The target was a bacterial Fe2OG dioxygenase domain-containing protein: MQTPAIYLKPDFLPASDELFKRLKKEVIWDERMRARKTASFGVAYDYSQISYAETEMPEFLQVICKDIENELGFLPNNCLLNFYLDGHSSMGFHSDSTDELAEGSGVAIVSLGSLRHIAYRSKEDKNQEYFYPLPAGGLLYMSASIQEEWLHAIPKEPGAGERISLTFRKIVKKA

The starting binder was a nanobody, numbered here sequentially along its chain: EVQLVESGGGVVQPGGSLRLSCVASRIIVSEAQMAWYRQTPGNQRDWLATITDSGATNYADSVKGRFTVSRDNAKNTVYLQMNSLRPEDTALYYCRDILPNYWGQGTLVTVSS

Here is the predicted structure of the unmutated complex.
């Protein structure tokens, strides 16, 4: 029985509470999605049929990109933020497109704020589901290949507080 | 149980070359994302190079042009060719299978005159 190919490091980002408070205060959030607020930094990237124009990556995110490079061997150039206001805010089961990802990279997610869980469901066997905690300051990495075999979600979680996820990717623009 | 065994470390003069080997068991290196790291005392492990299942390679800026990662699938072995070595390259060198995150025990490289 296969499990999702992921890597978890719960103590990746020290002082995550300070970053959480800063992002909550300073980010100009996009509210076009119903379930959560979003923002994007770095090279242009399309997600969930929403286009995010290229935007300067702030220095404090560039530092995290270097930490991710050291941890995972690729330097992200895009960060998509998702702001979950409470436990009713969620992300339904889906797979990410890998068309624009650099070879040898995947999706790196840094979590801030309230603890939530990520759920994986096998595309081949809907009864195979796995849940993993996403604590504040933690890193989750999923390889590009996981998107072929698994759906993932952030399920509704009654009682949960505010969460910001920082989803880092290395985007390759085709000529 | 996965095992990664590094070898090829030693003492070399500045400007010299070494080739490190990482022999893997219970994984197939041609299907893995394999990487080399190094560590000096008191510091975290620093990423140096990655070779992916497709054979694509990436390098840290500090070693780009001097170090080359490669593999021999028949021997289930990953290599790090290190050229133009400098005293600051002195470190313990590790092989890593990034997912699901296995590490070797390391091989020591000393660059000194």
């Amino acid at each position: 029985m296969q499990t999702p190919a992921i890597y978890l490091k719960p103590d990746f980002l020290p002082a995550s509470d300070e970053l959480f408070k800063r992002l909550k205060k300073e980010v100009i959030w996009d509210e076009r999605m119903r379930a959560r607020k979003t923002a994007s930094f770095g090279v242009a990237y399309d997600y969930s049929q929403i286009s995010y124009a290229e935007t300067e990556m702030p220095e404090f995110l560039q530092v995290i990109c270097k930490d991710i490079e050291n941890e995972l061997g690729f330097l992200p150039n895009n960060c998509l933020l998702n702001f979950y206001l409470d436990g009713h805010s969620s992300m339904g089961f889906h797979s990410d497109s890998t068309d624009e990802l650099a070879e040898g990279s995947g999706v790196a997610i840094v979590s801030l704020g309230s603890l939530r869980h990520i759920a994986y469901r096998s595309k081949e066997d809907k009864n195979q589901e796995y849940f993993y905690p996403l604590p504040a300051g933690g890193l989750l990495y999923m390889s590009a290949s996981i998107q072929e075999e698994w759906l993932h979600a952030i399920p509704k979680e009654p009682g949960a507080g505010e969460r910001i996820s920082l989803t880092f990717r290395k985007i390759v623009k085709k000529a | 149980e996965v095992q990664l065994v590094e070898s090829g470390g030693g003492v070399v003069q500045p400007g010299g070359s070494l080739r490190l080997s990482c022999v893997a068991s219970r994984i197939i290196v041609s299907e893995a994302q394999m990487a080399w790291y190094r560590q000096t005392p008191g510091n975290q492990r620093d990423w140096l190079a990655t070779i992916t299942d497709s054979g694509a390679t990436n390098y840290a800026d500090s070693v780009k042009g001097r170090f080359t990662v490669s593999r021999d699938n028949a021997k289930n072995t990953v290599y790090l060719q290190m050229n133009s070595l400098r005293p600051e390259d002195t470190a313990l060198y590790y092989c890593r299978d990034i997912l699901p995150n296995y590490w070797g025990q390391g091989t020591l490289v000393t660059v000194s005159s």

All structures and outcomes below were computed, not measured.

The first variant combined Q33V, T52V and N101D. Q33 in CDR1 had hydrogen-bonded to the backbone of target G104, T52 in CDR2 had rested on that same loop residue, and N101 in CDR3 had lain against target Y7. With these edits, binding was predicted to weaken. V52 reached target E103 as well as G104, D101 stayed on Y7, and binder L99 picked up target A5. Valine's side chain cannot hydrogen-bond, however, and V33 only grazed G104, which may have contributed to the loss.

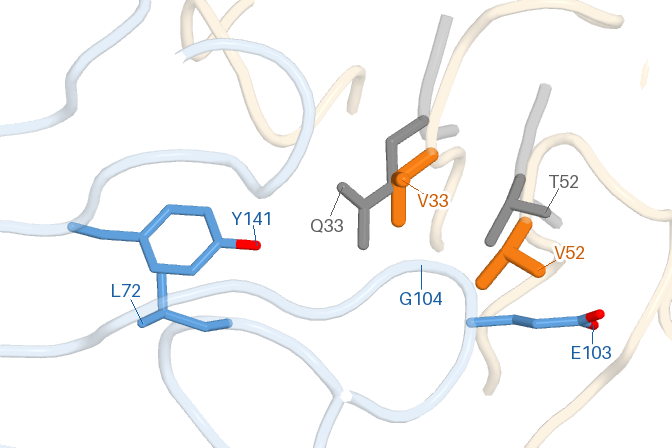
T52V and Q33V near target L72, E103, G104 and Y141, with old side chains gray, new ones orange and target residues blue. Throughout, dashed lines are the polar contacts of just the one model drawn; the discussion ignores those that don't recur across predictions.

The next variant, again made from the starting design, paired T50V with N101G. T50 in CDR2 had brushed target G73, and N101 had touched Y7. Predicted binding deteriorated sharply, and the binder could not be placed reliably. Glycine leaves no side chain to meet an aromatic ring and valine lacks threonine's hydroxyl, so either edit might have been responsible.

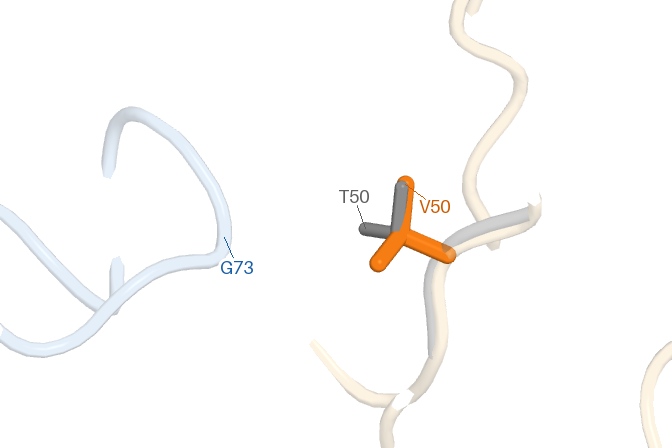
T50V beside target G73, with the variant laid onto the earlier design's pose.

A56V enlarged a CDR2 residue that had just reached target E103, while N101Q lengthened the amide lying on Y7. This variant was predicted to be detrimental. Its position on the target was uncertain, so no new contacts could explain the result.

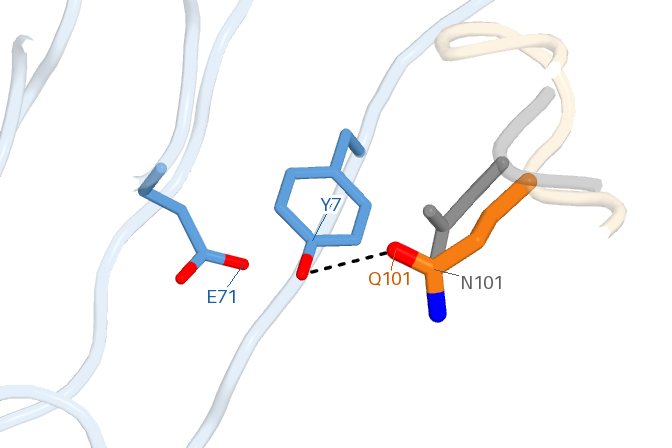
N101Q with target Y7 and E71.

T52G removed the side chain resting on target G104, and R96Y replaced a CDR3 arginine that had hydrogen-bonded to the backbone of target E71. The predicted consequence was a large loss, with no dependable pose. Arginine is a long, positive hydrogen-bond donor suited to backbone carbonyls and acidic residues, and tyrosine was probably a poor substitute, although T52G may also have mattered.

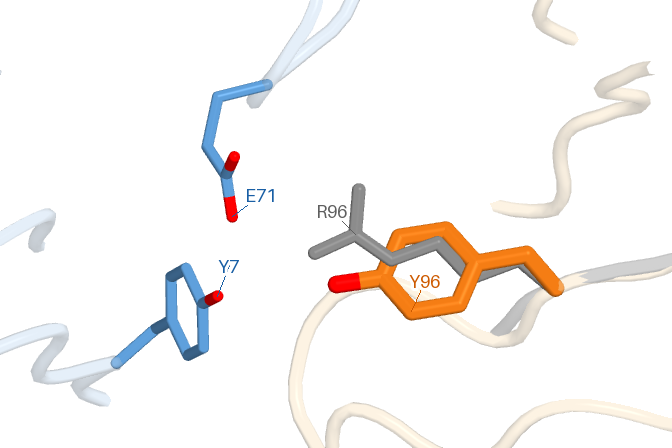
R96Y near target Y7 and E71, with the variant superposed on the earlier design's pose.

Q33E and T52S altered the two residues that met target G104, one through a hydrogen bond and the other by packing. The computed verdict was greatly reduced binding, and no clear arrangement emerged. Glutamate normally cannot donate a hydrogen bond as glutamine does, and its charge might have been unwelcome near target E103. Serine also offered less surface than threonine.

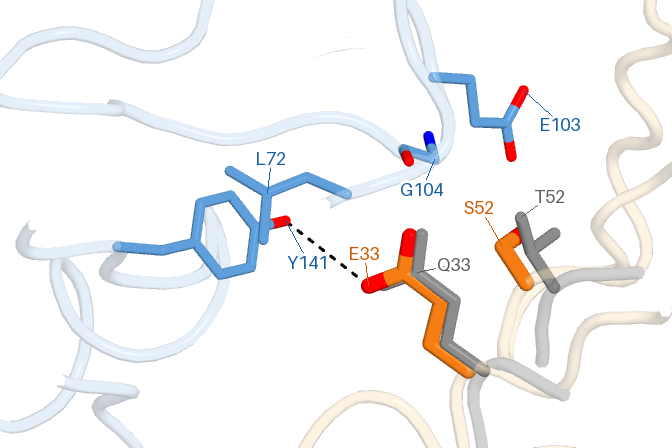
Q33E and T52S with target L72, E103, G104 and Y141.

A56N, R96T and L99Y came together. A56 had grazed target E103, R96 had bonded to the E71 backbone, and L99 in CDR3 had nestled among target I6, Y7, Y141 and S143. Modelling suggested much poorer binding and gave no trustworthy pose. Threonine was probably too short to replace arginine, and tyrosine may have crowded leucine's site, but the effects could not be separated.

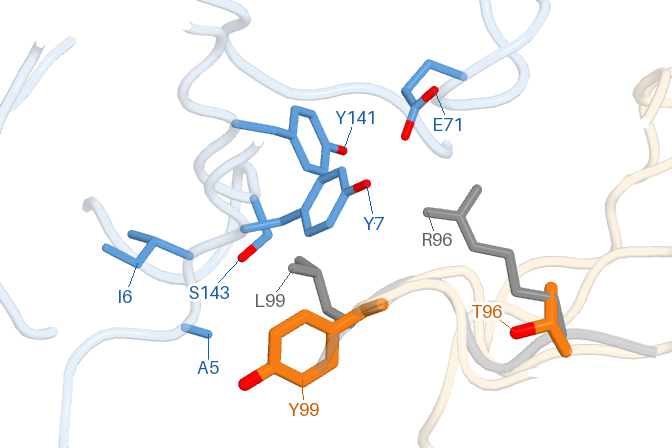
L99Y and R96T near target A5, I6, Y7, E71, Y141 and S143, with the variant laid onto the earlier design's pose.

N58Y and L99W introduced two aromatic rings. N58 in CDR2 had lightly touched target G73, while L99 had sat against the strands carrying I6, Y7 and Y141. With both applied, binding was expected to weaken greatly. The complex could not be modelled with confidence, perhaps because one or both sites lacked room for a ring.

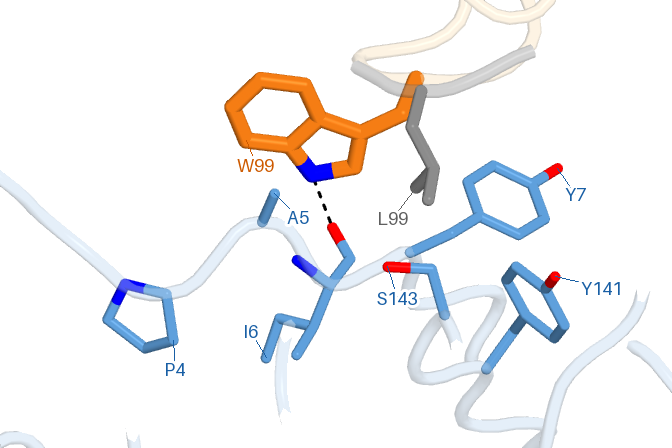
L99W with target P4, A5, I6, Y7, Y141 and S143.

S54R replaced a CDR2 serine at the edge of target E103, and N101Y replaced the asparagine on Y7. Predicted binding fell far below that of the best design so far, still the starting one. Arginine near glutamate and tyrosine near tyrosine looked chemically reasonable, but no reliable pose supported either pairing.

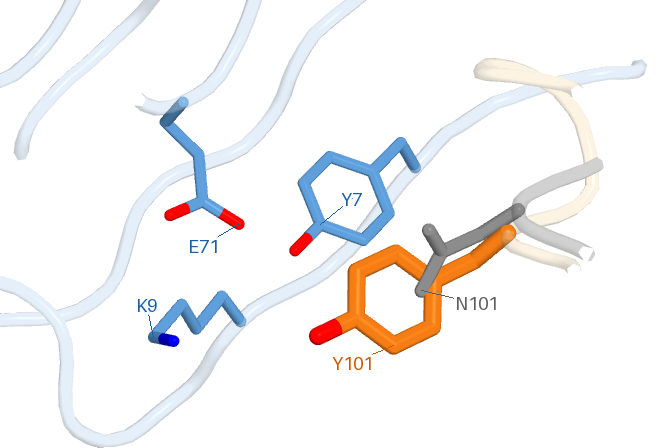
N101Y with target Y7, K9 and E71.

Another variant combined Q33V, T50S and T52V. Q33 and T52 had both met target G104, and T50 had skimmed G73. This combination was predicted to be beneficial and became the best design so far. V33 lay against G104, V52 covered E103 and G104, and S50 still only skimmed G73. The same valines had lost when accompanied by N101D instead of T50S, so their context mattered. The smaller serine may have let them settle against the target loop.

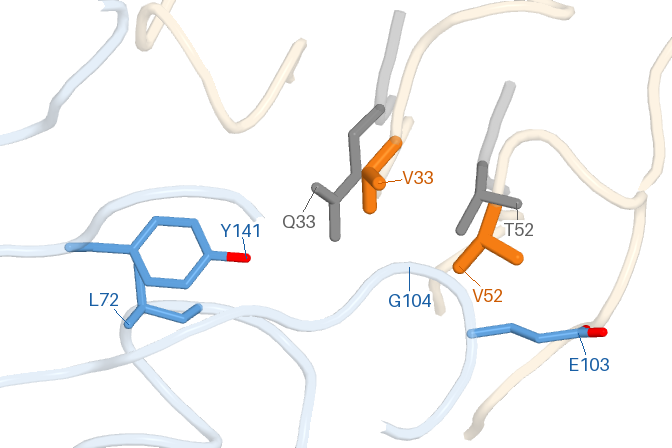
Q33V and T52V with target L72, E103, G104 and Y141.

On this new background, E31S changed a CDR1 residue with no lasting target contact, and N101D changed the residue on target Y7. The prediction showed essentially no difference, and neither edit was kept. S31 made no stable contact either, and D101 remained on Y7. Aspartate is nearly the same shape as asparagine, which probably preserved the fit.

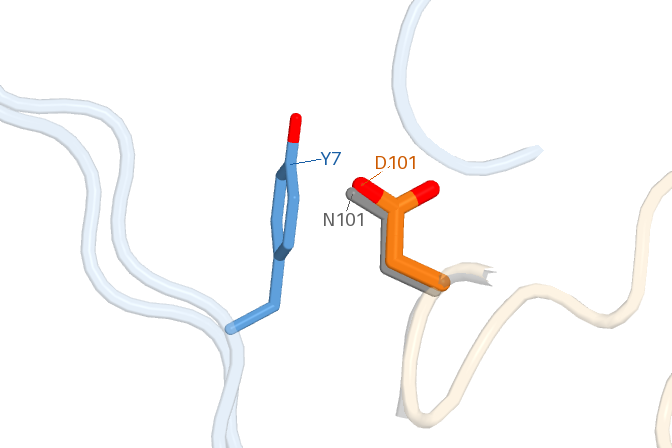
N101D against target Y7.

N101D was then paired with P100Q in CDR3. P100 had made no consistent contact, while N101 had rested on target Y7. The computed verdict was greatly improved binding, and both edits were carried forward.

Q100 made no consistent contact itself, and D101 stayed on Y7 despite lying near the like charge of target E71. Elsewhere, binder N58 gained hydrogen bonds to the backbones of target G73 and G104, and A56 settled onto E103. Binder V33 lost its contact with G104, V52 with E103, and L99 with S143. Since N101D had made little difference alongside E31S, replacing the rigid proline may have let the binder reseat, though P100Q was never tried alone.

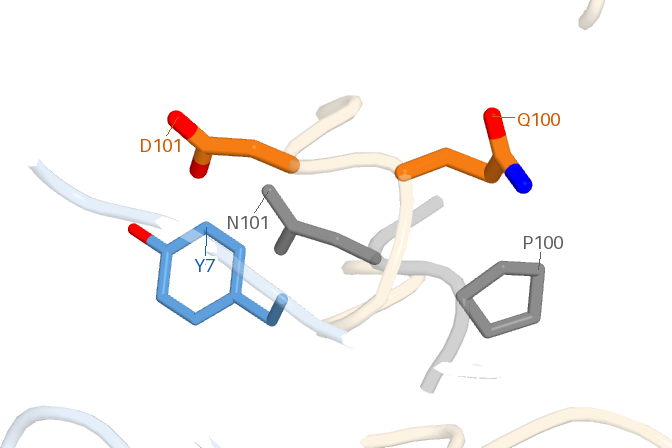
N101D and P100Q with target Y7.

A56Q and D101M followed. A56 now packed against target E103, and D101 lay on Y7 near E71. Modelling suggested far poorer binding, with no credible placement. Removing the like-charge pairing was evidently not enough, and either longer side chain may have been hard to accommodate.

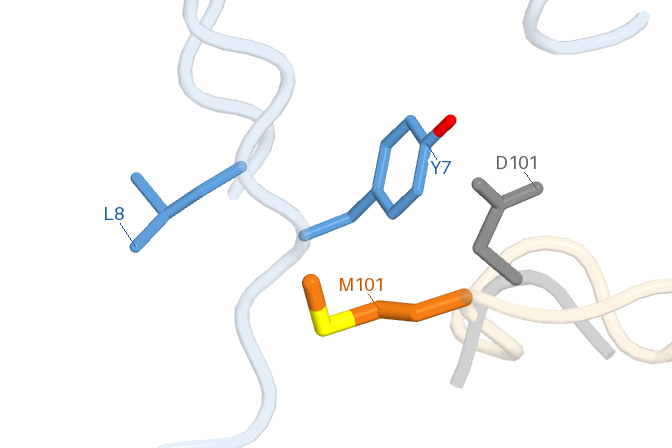
D101M with target Y7 and L8.

D53N, L99D and D101S were tried together. D53 in CDR2 had grazed target S145, L99 had packed against Y141, and D101 against Y7. With these edits, binding was expected to weaken greatly.

The pose shifted, leaving N53 brushing target E103, D99 on S143 and S101 still on Y7. Binder V33 regained G104, while in the framework Y37 packed against target E71 and D46 bonded to N70. However, binder Y37 and N58 lost their hydrogen bonds to the N70 and G73 backbones, respectively, and A56 left E103. Exchanging a hydrophobic leucine for a charge beside an aromatic ring was a plausible cause.

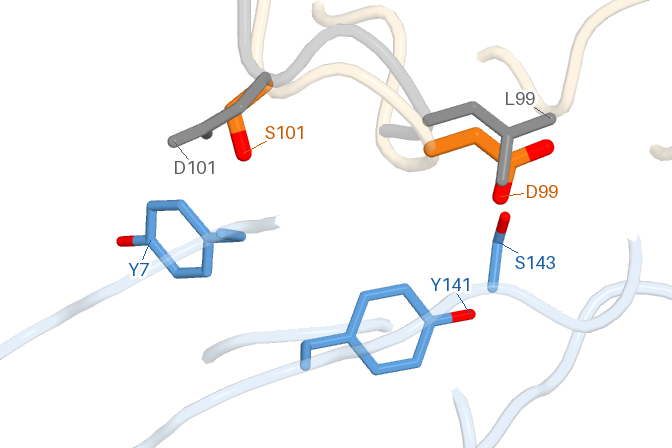
L99D and D101S near target Y7, Y141 and S143, with the old binder laid onto the new pose.

A32S and V33I changed neighbouring CDR1 residues, neither of which was in steady contact with the target. Predicted binding improved over the best design so far, and both edits were kept. S32 formed no lasting contact, but I33 reached target Y141. Isoleucine's extra carbon probably supplied useful hydrophobic packing, although an indirect contribution from serine remained possible.

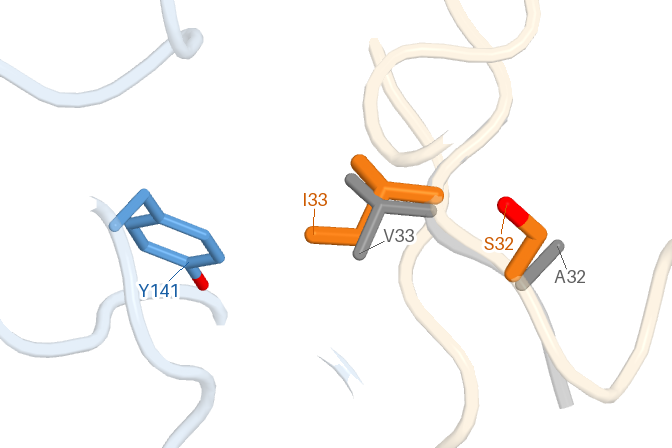
V33I and A32S with target Y141.

A56V, I98F and L99T altered three packing residues. A56 had rested on target E103, I98 in CDR3 on L72, and L99 on Y141. The variant was predicted to be strongly detrimental, and its pose was unresolved. Added bulk at 56 or 98, or a shorter, more polar side chain at 99, could each have spoiled the fit.

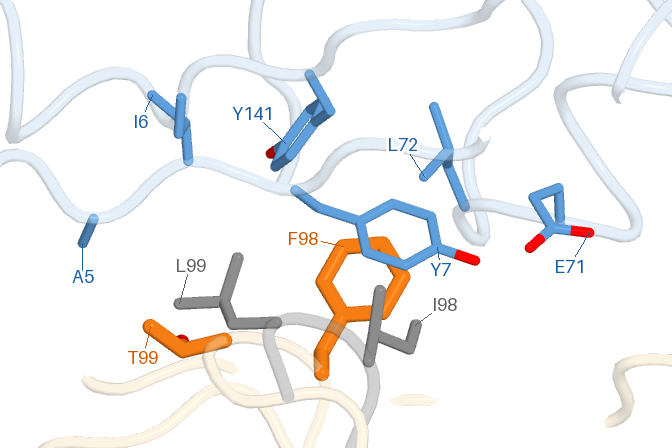
I98F and L99T with target A5, I6, Y7, E71, L72 and Y141.

The best design overall carried A32S, Q33I, T50S, T52V, P100Q and N101D. It had a confidently modelled interface and was predicted to bind far better than the start: EVQLVESGGGVVQPGGSLRLSCVASRIIVSESIMAWYRQTPGNQRDWLASIVDSGATNYADSVKGRFTVSRDNAKNTVYLQMNSLRPEDTALYYCRDILQDYWGQGTLVTVSS

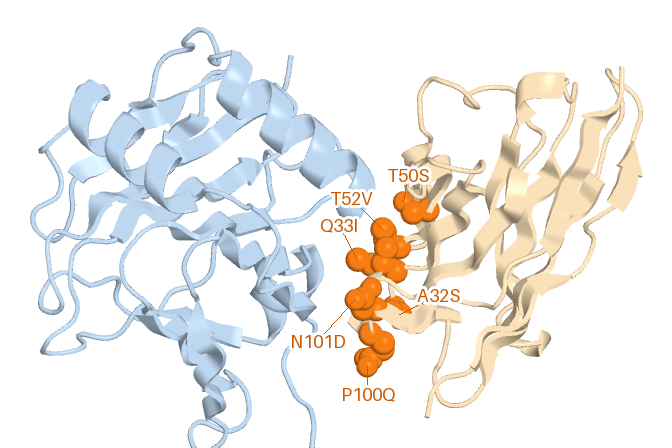
The whole final complex, with the target pale blue, the binder pale orange and side chains that differ from the start as orange spheres.

The predictions favored a binder that offered hydrogen bonds to the target's exposed backbone. At the target helix, framework Y37 bonded to the backbone of N70 and E71, and R45 and W47 to N70, with W47 also covering E69 and G73. These three were never varied. Binder R96 bonded to Y7 and the E71 backbone and formed a salt bridge with E71. In CDR2, N58 bonded to the backbones of target G73 and G104, and D53 to S145.

For packing, the predictions favored aliphatic side chains: binder I33 and L99 on target Y141, I98 on L72, V52 on G104 and a small A56 on E103. They also favored serine at binder position 50, glutamine at 100 and a compact aspartate at 101 against target Y7, each in combination with other edits.

Every variant that replaced binder R96 or L99, enlarged A56, or introduced an aromatic ring or glycine was predicted to bind less well. Those edits always came with others, so they were warnings rather than isolated causes, but the predictions consistently favored modest changes in size that preserved the backbone hydrogen bonds at the target helix.